The target is a tetratricopeptide repeat protein from Leptospiraceae, or possibly one domain of it: MSSNSLQAQLDLAKQFFRIGDLDRAEYHTRAFLEMNENEEAYFYLGLIQNSQNKWDEALISYYKAVSINHDYGNPCNEIGVLLLRMGKDKEAIYWLKKSVRCTQNDAPHISFFNLATLYKLWNRPERSLQYLHKAMEIKKDFPEAWKMWDELKKDKNESTNAN

The starting design is a 73-residue minibinder: NKMEELKEKVREYVKTLSDEELEKFKDDVQEELNEQVLKLGKPAPKEELKYIDFLFAAYKIALKEIKKREEEK

Predicted complex (target, then binder):
Amino acid sequence: MSSNSLQAQLDLAKQFFRIGDLDRAEYHTRAFLEMNENEEAYFYLGLIQNSQNKWDEALISYYKAVSINHDYGNPCNEIGVLLLRMGKDKEAIYWLKKSVRCTQNDAPHISFFNLATLYKLWNRPERSLQYLHKAMEIKKDFPEAWKMWDELKKDKNESTNAN
Amino acid sequence: NKMEELKEKVREYVKTLSDEELEKFKDDVQEELNEQVLKLGKPAPKEELKYIDFLFAAYKIALKEIKKREEEK
Repeated sequence: MSSNSLQAQLDLAKQFFRIGDLDRAEYHTRAFLEMNENEEAYFYLGLIQNSQNKWDEALISYYKAVSINHDYGNPCNEIGVLLLRMGKDKEAIYWLKKSVRCTQNDAPHISFFNLATLYKLWNRPERSLQYLHKAMEIKKDFPEAWKMWDELKKDKNESTNAN
Repeated sequence: NKMEELKEKVREYVKTLSDEELEKFKDDVQEELNEQVLKLGKPAPKEELKYIDFLFAAYKIALKEIKKREEEK
């Protein structure tokens, strides 16, 4: 199969994932991987498995993606989010911090936002605001980040006024 | 080959575990896999990749046994 044919198959899997057809997305991703080890394909397999609520399998796929390309920040972010859901906060923070250091990260503002969320949950609002600021510097049109910013600033002001 | 022999030993071992022990084994393998993948430098040494491949296999073996036991309930 030519390299153009292989890329077309992976592109088709991505398209099926985009429209929510997880069965076809998985089929085409796995067919691609039978012929070509690829970090992006493992990343998409992880995304598909995560959408299917197959969290342990998704984690394996994300680890595979990073083992092929350890500078690939997108799966690092997803590993962090999954580990948080599993209650493994200590492990999660290392992955989230790694994701913002990776040069290959399509959405570093999401990684900073996830760090901000973590520190908010840990009742560290100053640190949370620092990461939130970094997220909003990268993407100004980020309503979820602006909402969290306002919430943290309001809580800080109320705490100060209530002293 | 050595890798297939190691995988078979893991398959035999997980069958001897209680449900709680099997879950802990899965978590321990995940923890080790997490450490090893997180530590990888840009050029990955082939020896580290072989160990990581074993950890992937062990994790999948544990998950398969967990799923089998859940289906039997």

The site is mostly helical. The binder's second helix lies across the target's Y63, V66, Y94 and W95, with K88 and E91 nearby. The following loop reaches the target's H70, and the third helix covers the target's D56, I60 and K64. All structures and effects described here are computed, and none has been confirmed by experiment.

The first trial modifies the binder through K to Y at position 42 and Y to L at position 59, and its predicted affinity falls sharply. The lysine rested on the target's H70, while the tyrosine lay against the target's D56 and I60 and hydrogen-bonded to D56. Leucine cannot make that bond, but the variant has no reliable placement, and either replacement could be responsible. The starting design remains the current lead.

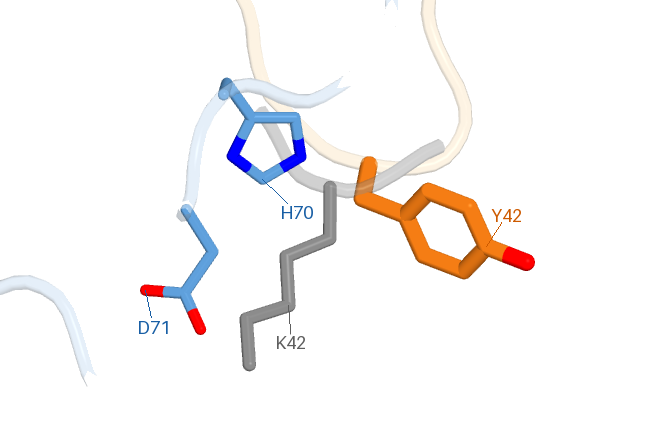
K to Y at position 42, laid onto the earlier pose near the target's H70 and D71, with the old side chain gray, the new one orange and target residues blue. Only one of the repeated predictions is pictured each time, with dashes for its possible hydrogen bonds; the text counts only contacts that most of the models share.

The next variant, E to D at position 31, is predicted to bind more weakly. The glutamate sat near the target's like-charged E91, and aspartate keeps that charge on a shorter side chain. With no dependable pose, contacts cannot explain the loss. The glutamate stays.

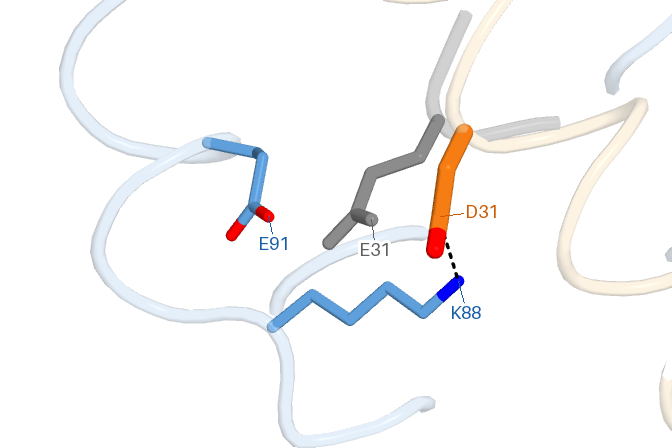
E to D at position 31, with the target's K88 and E91.

A mutant combining K to R at position 26, N to S at 34, Q to R at 36 and E to A at 48 is expected to bind far more avidly than the current lead. Arginine 26 preserves the salt bridge to the target's D56, and positions 36 and 48 make no lasting contact before or after. Serine 34 stops packing against the target's W95 but retains hydrogen bonds to Y63 and W95 and adds one to E91. A small hydroxyl group may suit this polar cluster, although its contribution is not isolated. All four replacements are carried forward.

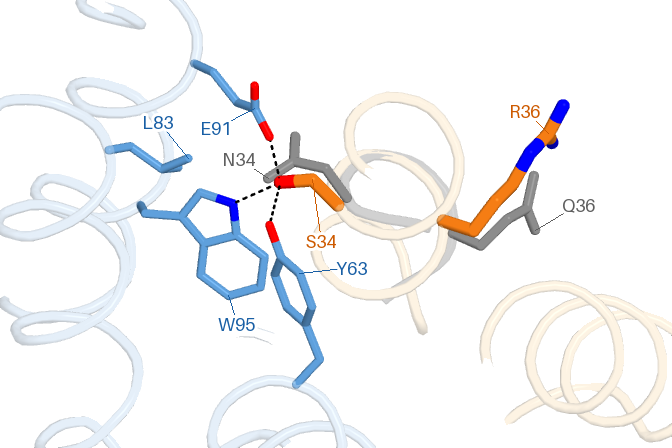
N to S at position 34 and Q to R at 36, with the target's Y63, L83, E91 and W95.

With F to I at position 56, the binder is predicted to bind more avidly. Phenylalanine touched the target's I60, Y63 and K64, whereas isoleucine touches only K64. Fewer contacts do not explain a gain, though the smaller side chain may let the helices settle more comfortably. This variant becomes the current lead.

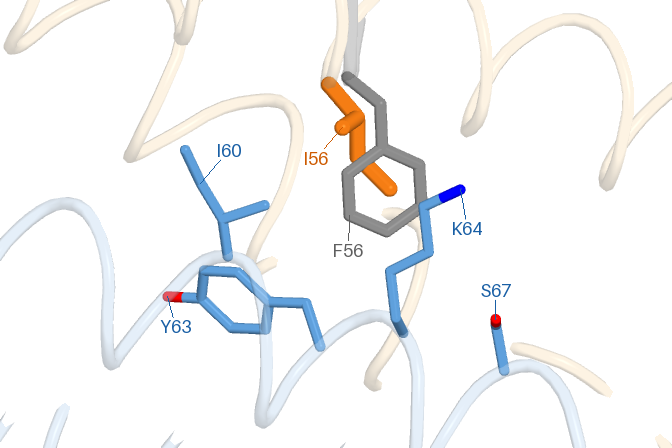
F to I at position 56, with the target's I60, Y63, K64 and S67.

Replacing L with K at position 40 and L with A at 63 lowers the predicted affinity steeply. The first leucine lay against the target's S67 and H70, the second against its D56. Adding charge at one end of the interface and removing bulk at the other could each disturb packing, but no trustworthy pose emerges. Both leucines stay.

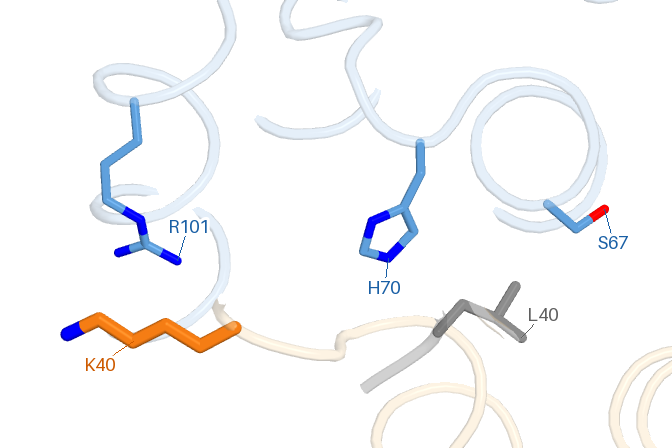
L to K at position 40, laid onto the earlier pose near the target's S67, H70 and R101.

All told, the variant with M to Q at position 3 and R to K at 26 is computed to bind more strongly. Position 3, in the first helix, has no stable target contact either way. In the current lead, arginine 26 no longer holds the target's D56 steadily, and lysine restores the salt bridge. That is the likelier source of the gain, though the replacements are not separated. Both are kept.

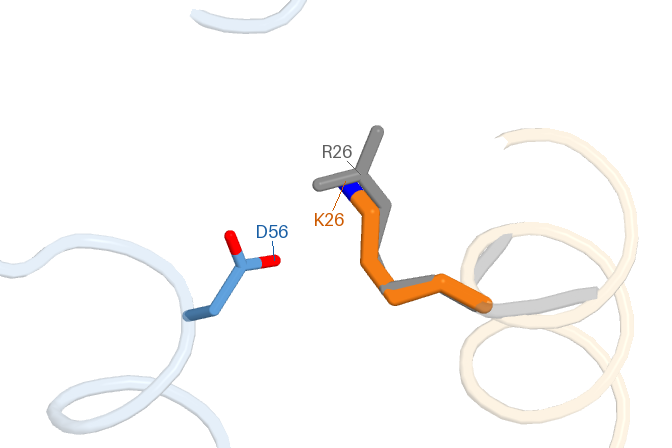
R to K at position 26, with the target's D56.

The mutant with Y to P at position 59 and K to N at 67 is expected to bind much less avidly than the current lead. Proline still meets the target's I60 but loses the packing and hydrogen bond with D56, and it tends to distort helices. Asparagine 67, replacing a lysine with no steady contact, only grazes the target's E57. The binder's Q30 also loses its hydrogen bonds to the target's Y63, K88 and E91, suggesting a wider shift. The pair is discarded.

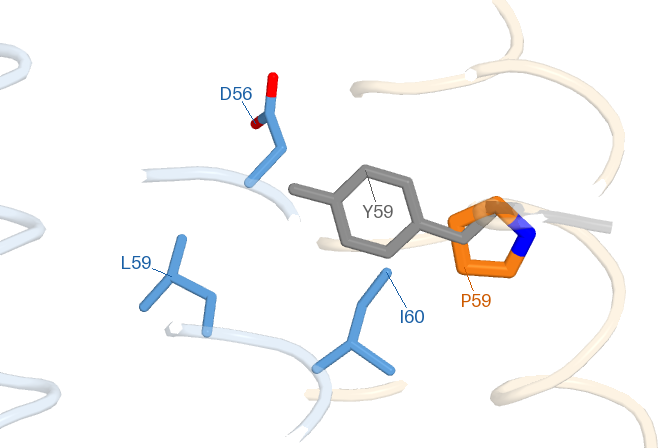
Y to P at position 59, with the target's D56, L59 and I60.

With E to V at position 31, L to V at 40, L to H at 49 and I to V at 52, the binder is predicted to bind less avidly. Valine 31 removes the like-charge pairing with the target's E91. Valine 40 keeps the target's H70 and makes a backbone hydrogen bond to it, but loses S67. Positions 49 and 52 remain marginal contacts. Reduced packing may outweigh any electrostatic relief, and none of the four is kept.

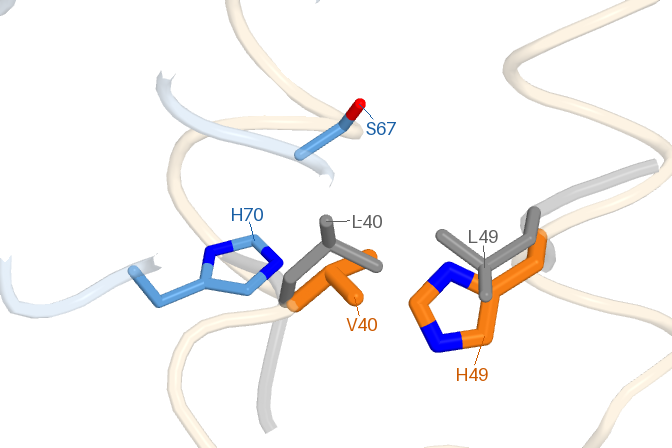
L to V at position 40 and L to H at 49, with the target's S67 and H70.

Through Q to W at position 30, L to Y at 33, L to Y at 38 and Y to N at 59, the binder is modified again, and its computed affinity drops greatly. The original side chains engaged the target's D56, Y63, E91 and W95, among others. The new ones meet a different surface near the target's N terminus, including N4, L12, Q15 and H28. The three added aromatics may not fit the original site, and the new contacts apparently do not compensate. The current lead stands.

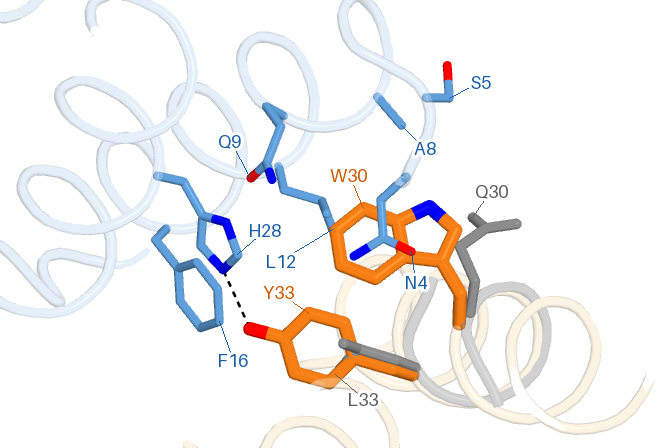
Q to W at position 30 and L to Y at 33, with the old binder laid onto the new pose near the target's N4, A8, Q9, L12 and H28.

The K to E variant at position 26 is predicted to bind far more weakly. A salt bridge with the target's D56 becomes a close approach of two negative charges. Because this replacement is made alone, it is good evidence that charge matters here. Lysine is retained.

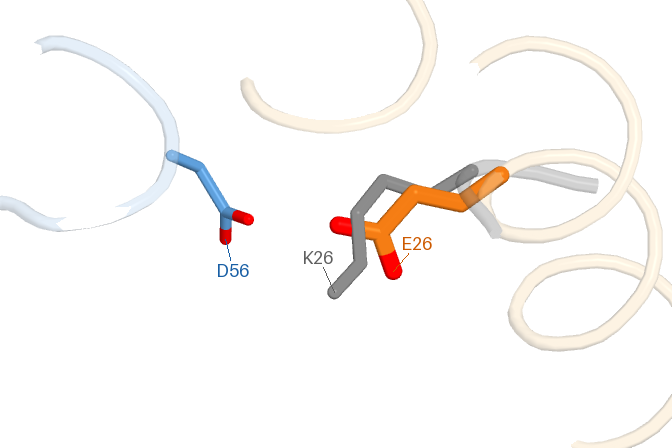
K to E at position 26, with the target's D56.

The L to Y mutant at position 63 is expected to bind far less avidly than the current lead. Leucine touched only the target's D56, and tyrosine reaches E57 and I60 as well. The extra contacts bring no benefit, perhaps because a large ring crowds this acidic edge. Leucine stays.

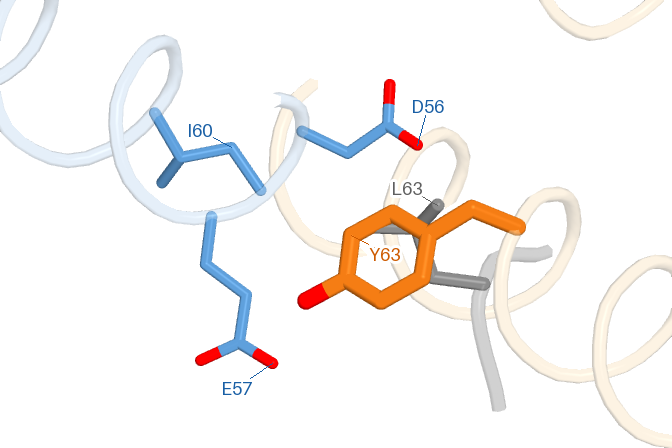
L to Y at position 63, with the target's D56, E57 and I60.

With L to F at position 33 and A to V at 44, the binder is predicted to bind much less avidly. Phenylalanine adds the target's W95 to the existing Y63 contact, and valine presses on H70, which alanine only brushed. However, the binder's S34 and V37 both lose contact with the target's Y63, including the serine's hydrogen bond. The added bulk seems to displace useful neighbours, and neither replacement is kept.

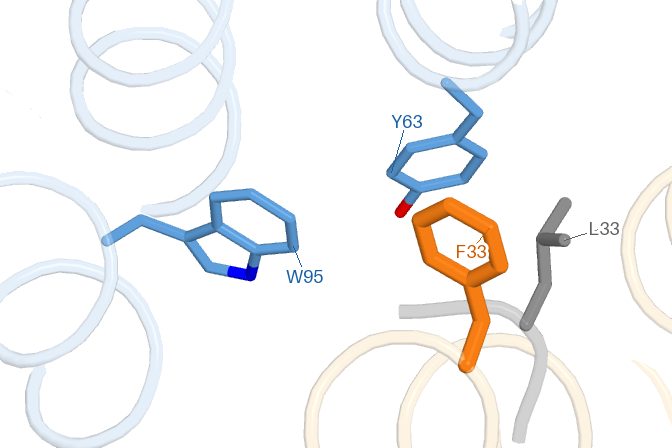
L to F at position 33, with the target's Y63 and W95.

Modifying the binder through L to Q at position 38 alone makes its predicted affinity fall sharply. Leucine lay against the target's Y94, W95 and K98, while glutamine reaches only the two aromatics. A polar amide is probably a poor partner for a surface of rings and a lysine's hydrocarbon stem. Leucine is retained.

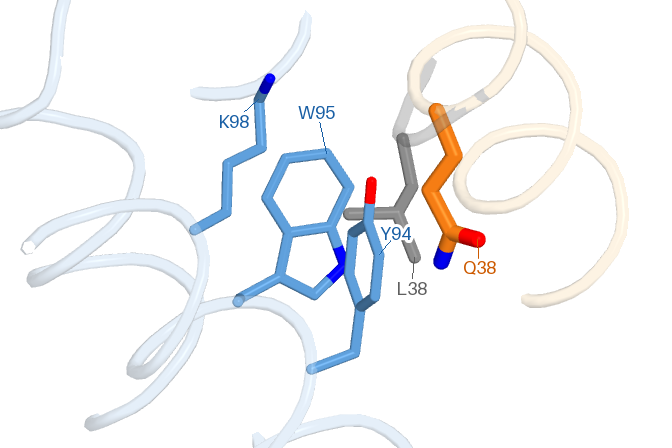
L to Q at position 38, with the target's Y94, W95 and K98.

The variant with D to Y at position 27, Q to W at 30, V to M at 37 and L to W at 63 is predicted to bind far more weakly. It gives up the aspartate that paired with the target's K88 and the glutamine that bonded to Y63, K88 and E91. It also enlarges the side chains facing the target's V66 and D56. No reliable pose results, so the causes cannot be separated. The current lead is unchanged.

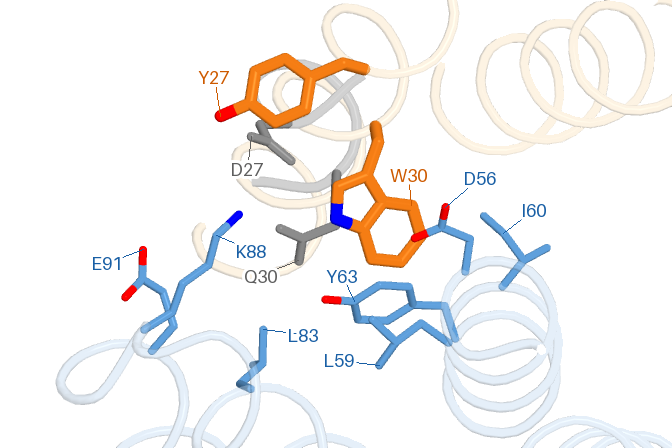
Q to W at position 30 and D to Y at 27, with the target's D56, Y63, K88 and E91.

A mutant carrying K to L at position 26, E to D at 31, K to Q at 42 and L to K at 49 is expected to bind much less avidly than the current lead. Positions 26 and 42 lose salt bridges to the target's D56 and D71, and the binder's Q30 and S34 each lose a hydrogen bond. Position 49 still only skims the target's S67. Aspartate 31 gains a bridge to the target's K88 but remains near E91, which seems too little to offset the losses. The set is dropped.

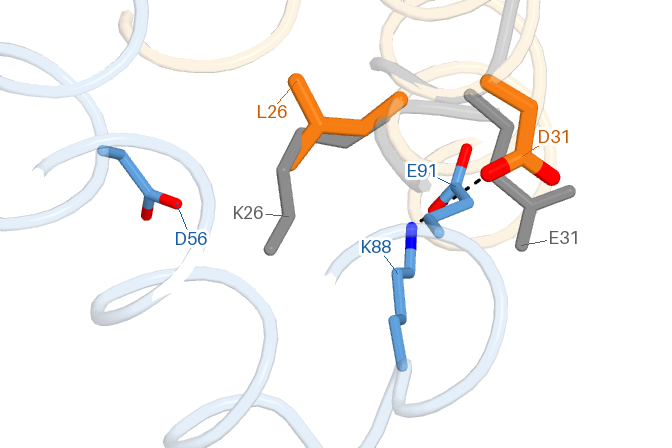
E to D at position 31 and K to L at 26, with the target's D56, K88 and E91.

With L to A at positions 33 and 38, L to F at 40 and L to M at 49, the binder is predicted to bind far less avidly. The alanines strip away most of the side chains that covered the target's Y63, Y94, W95 and K98, while phenylalanine enlarges the one beside H70. Lost hydrophobic packing is a plausible cause, but there is no dependable pose to check. These replacements are discarded.

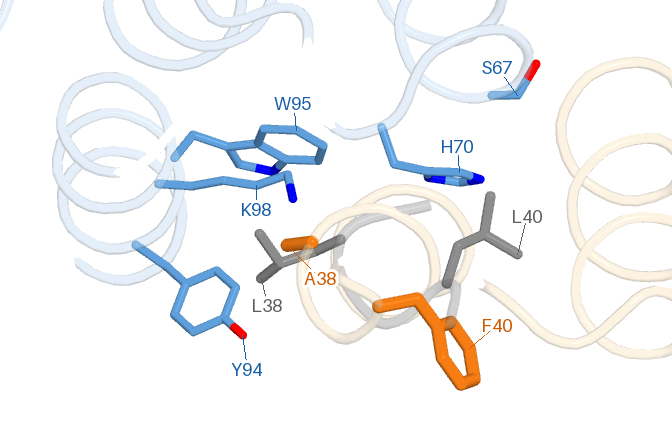
L to A at position 38 and L to F at 40, with the target's S67, H70, Y94, W95 and K98.

The best design overall is the lead from the sixth trial: NKQEELKEKVREYVKTLSDEELEKFKDDVQEELSERVLKLGKPAPKEALKYIDFLIAAYKIALKEIKKREEEK

It differs from the start by M to Q at position 3, N to S at 34, Q to R at 36, E to A at 48 and F to I at 56. Its interface is confidently modelled, and its predicted binding is far stronger.

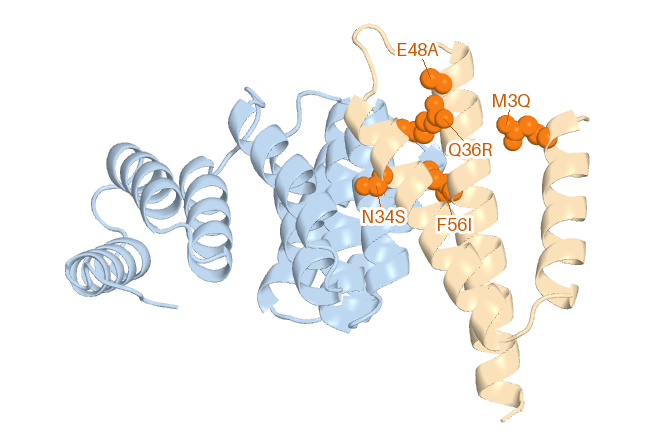
The final complex, with the target pale blue, the binder pale orange and side chains that differ from the start as orange spheres.

For this target, the predictions favor moderately sized aliphatic side chains: the binder's L33, V37 and L38 over the target's Y63, Y94 and W95, L40 beside H70, I56 against K64, and L63 at the edge by D56. Among these sit hydrogen-bonding groups, with the binder's Q30 and S34 both engaging the target's Y63 and E91, and the binder's Y59 reaching D56. Complementary charges line the rim, where the binder's K26, D27, K42 and D53 pair with the target's D56, K88, D71 and K64, respectively.

The clearest things to avoid, each predicted to weaken binding on its own, are a negative charge at position 26, a polar amide at 38, a tyrosine at 63 and a shorter acid at 31. Combined replacements also caution against giving up the binder's Y59 or putting aromatics at positions 30 and 33. The predictions favor side chains that preserve the existing hydrogen bonds and salt bridges over larger ones that merely touch more of the target.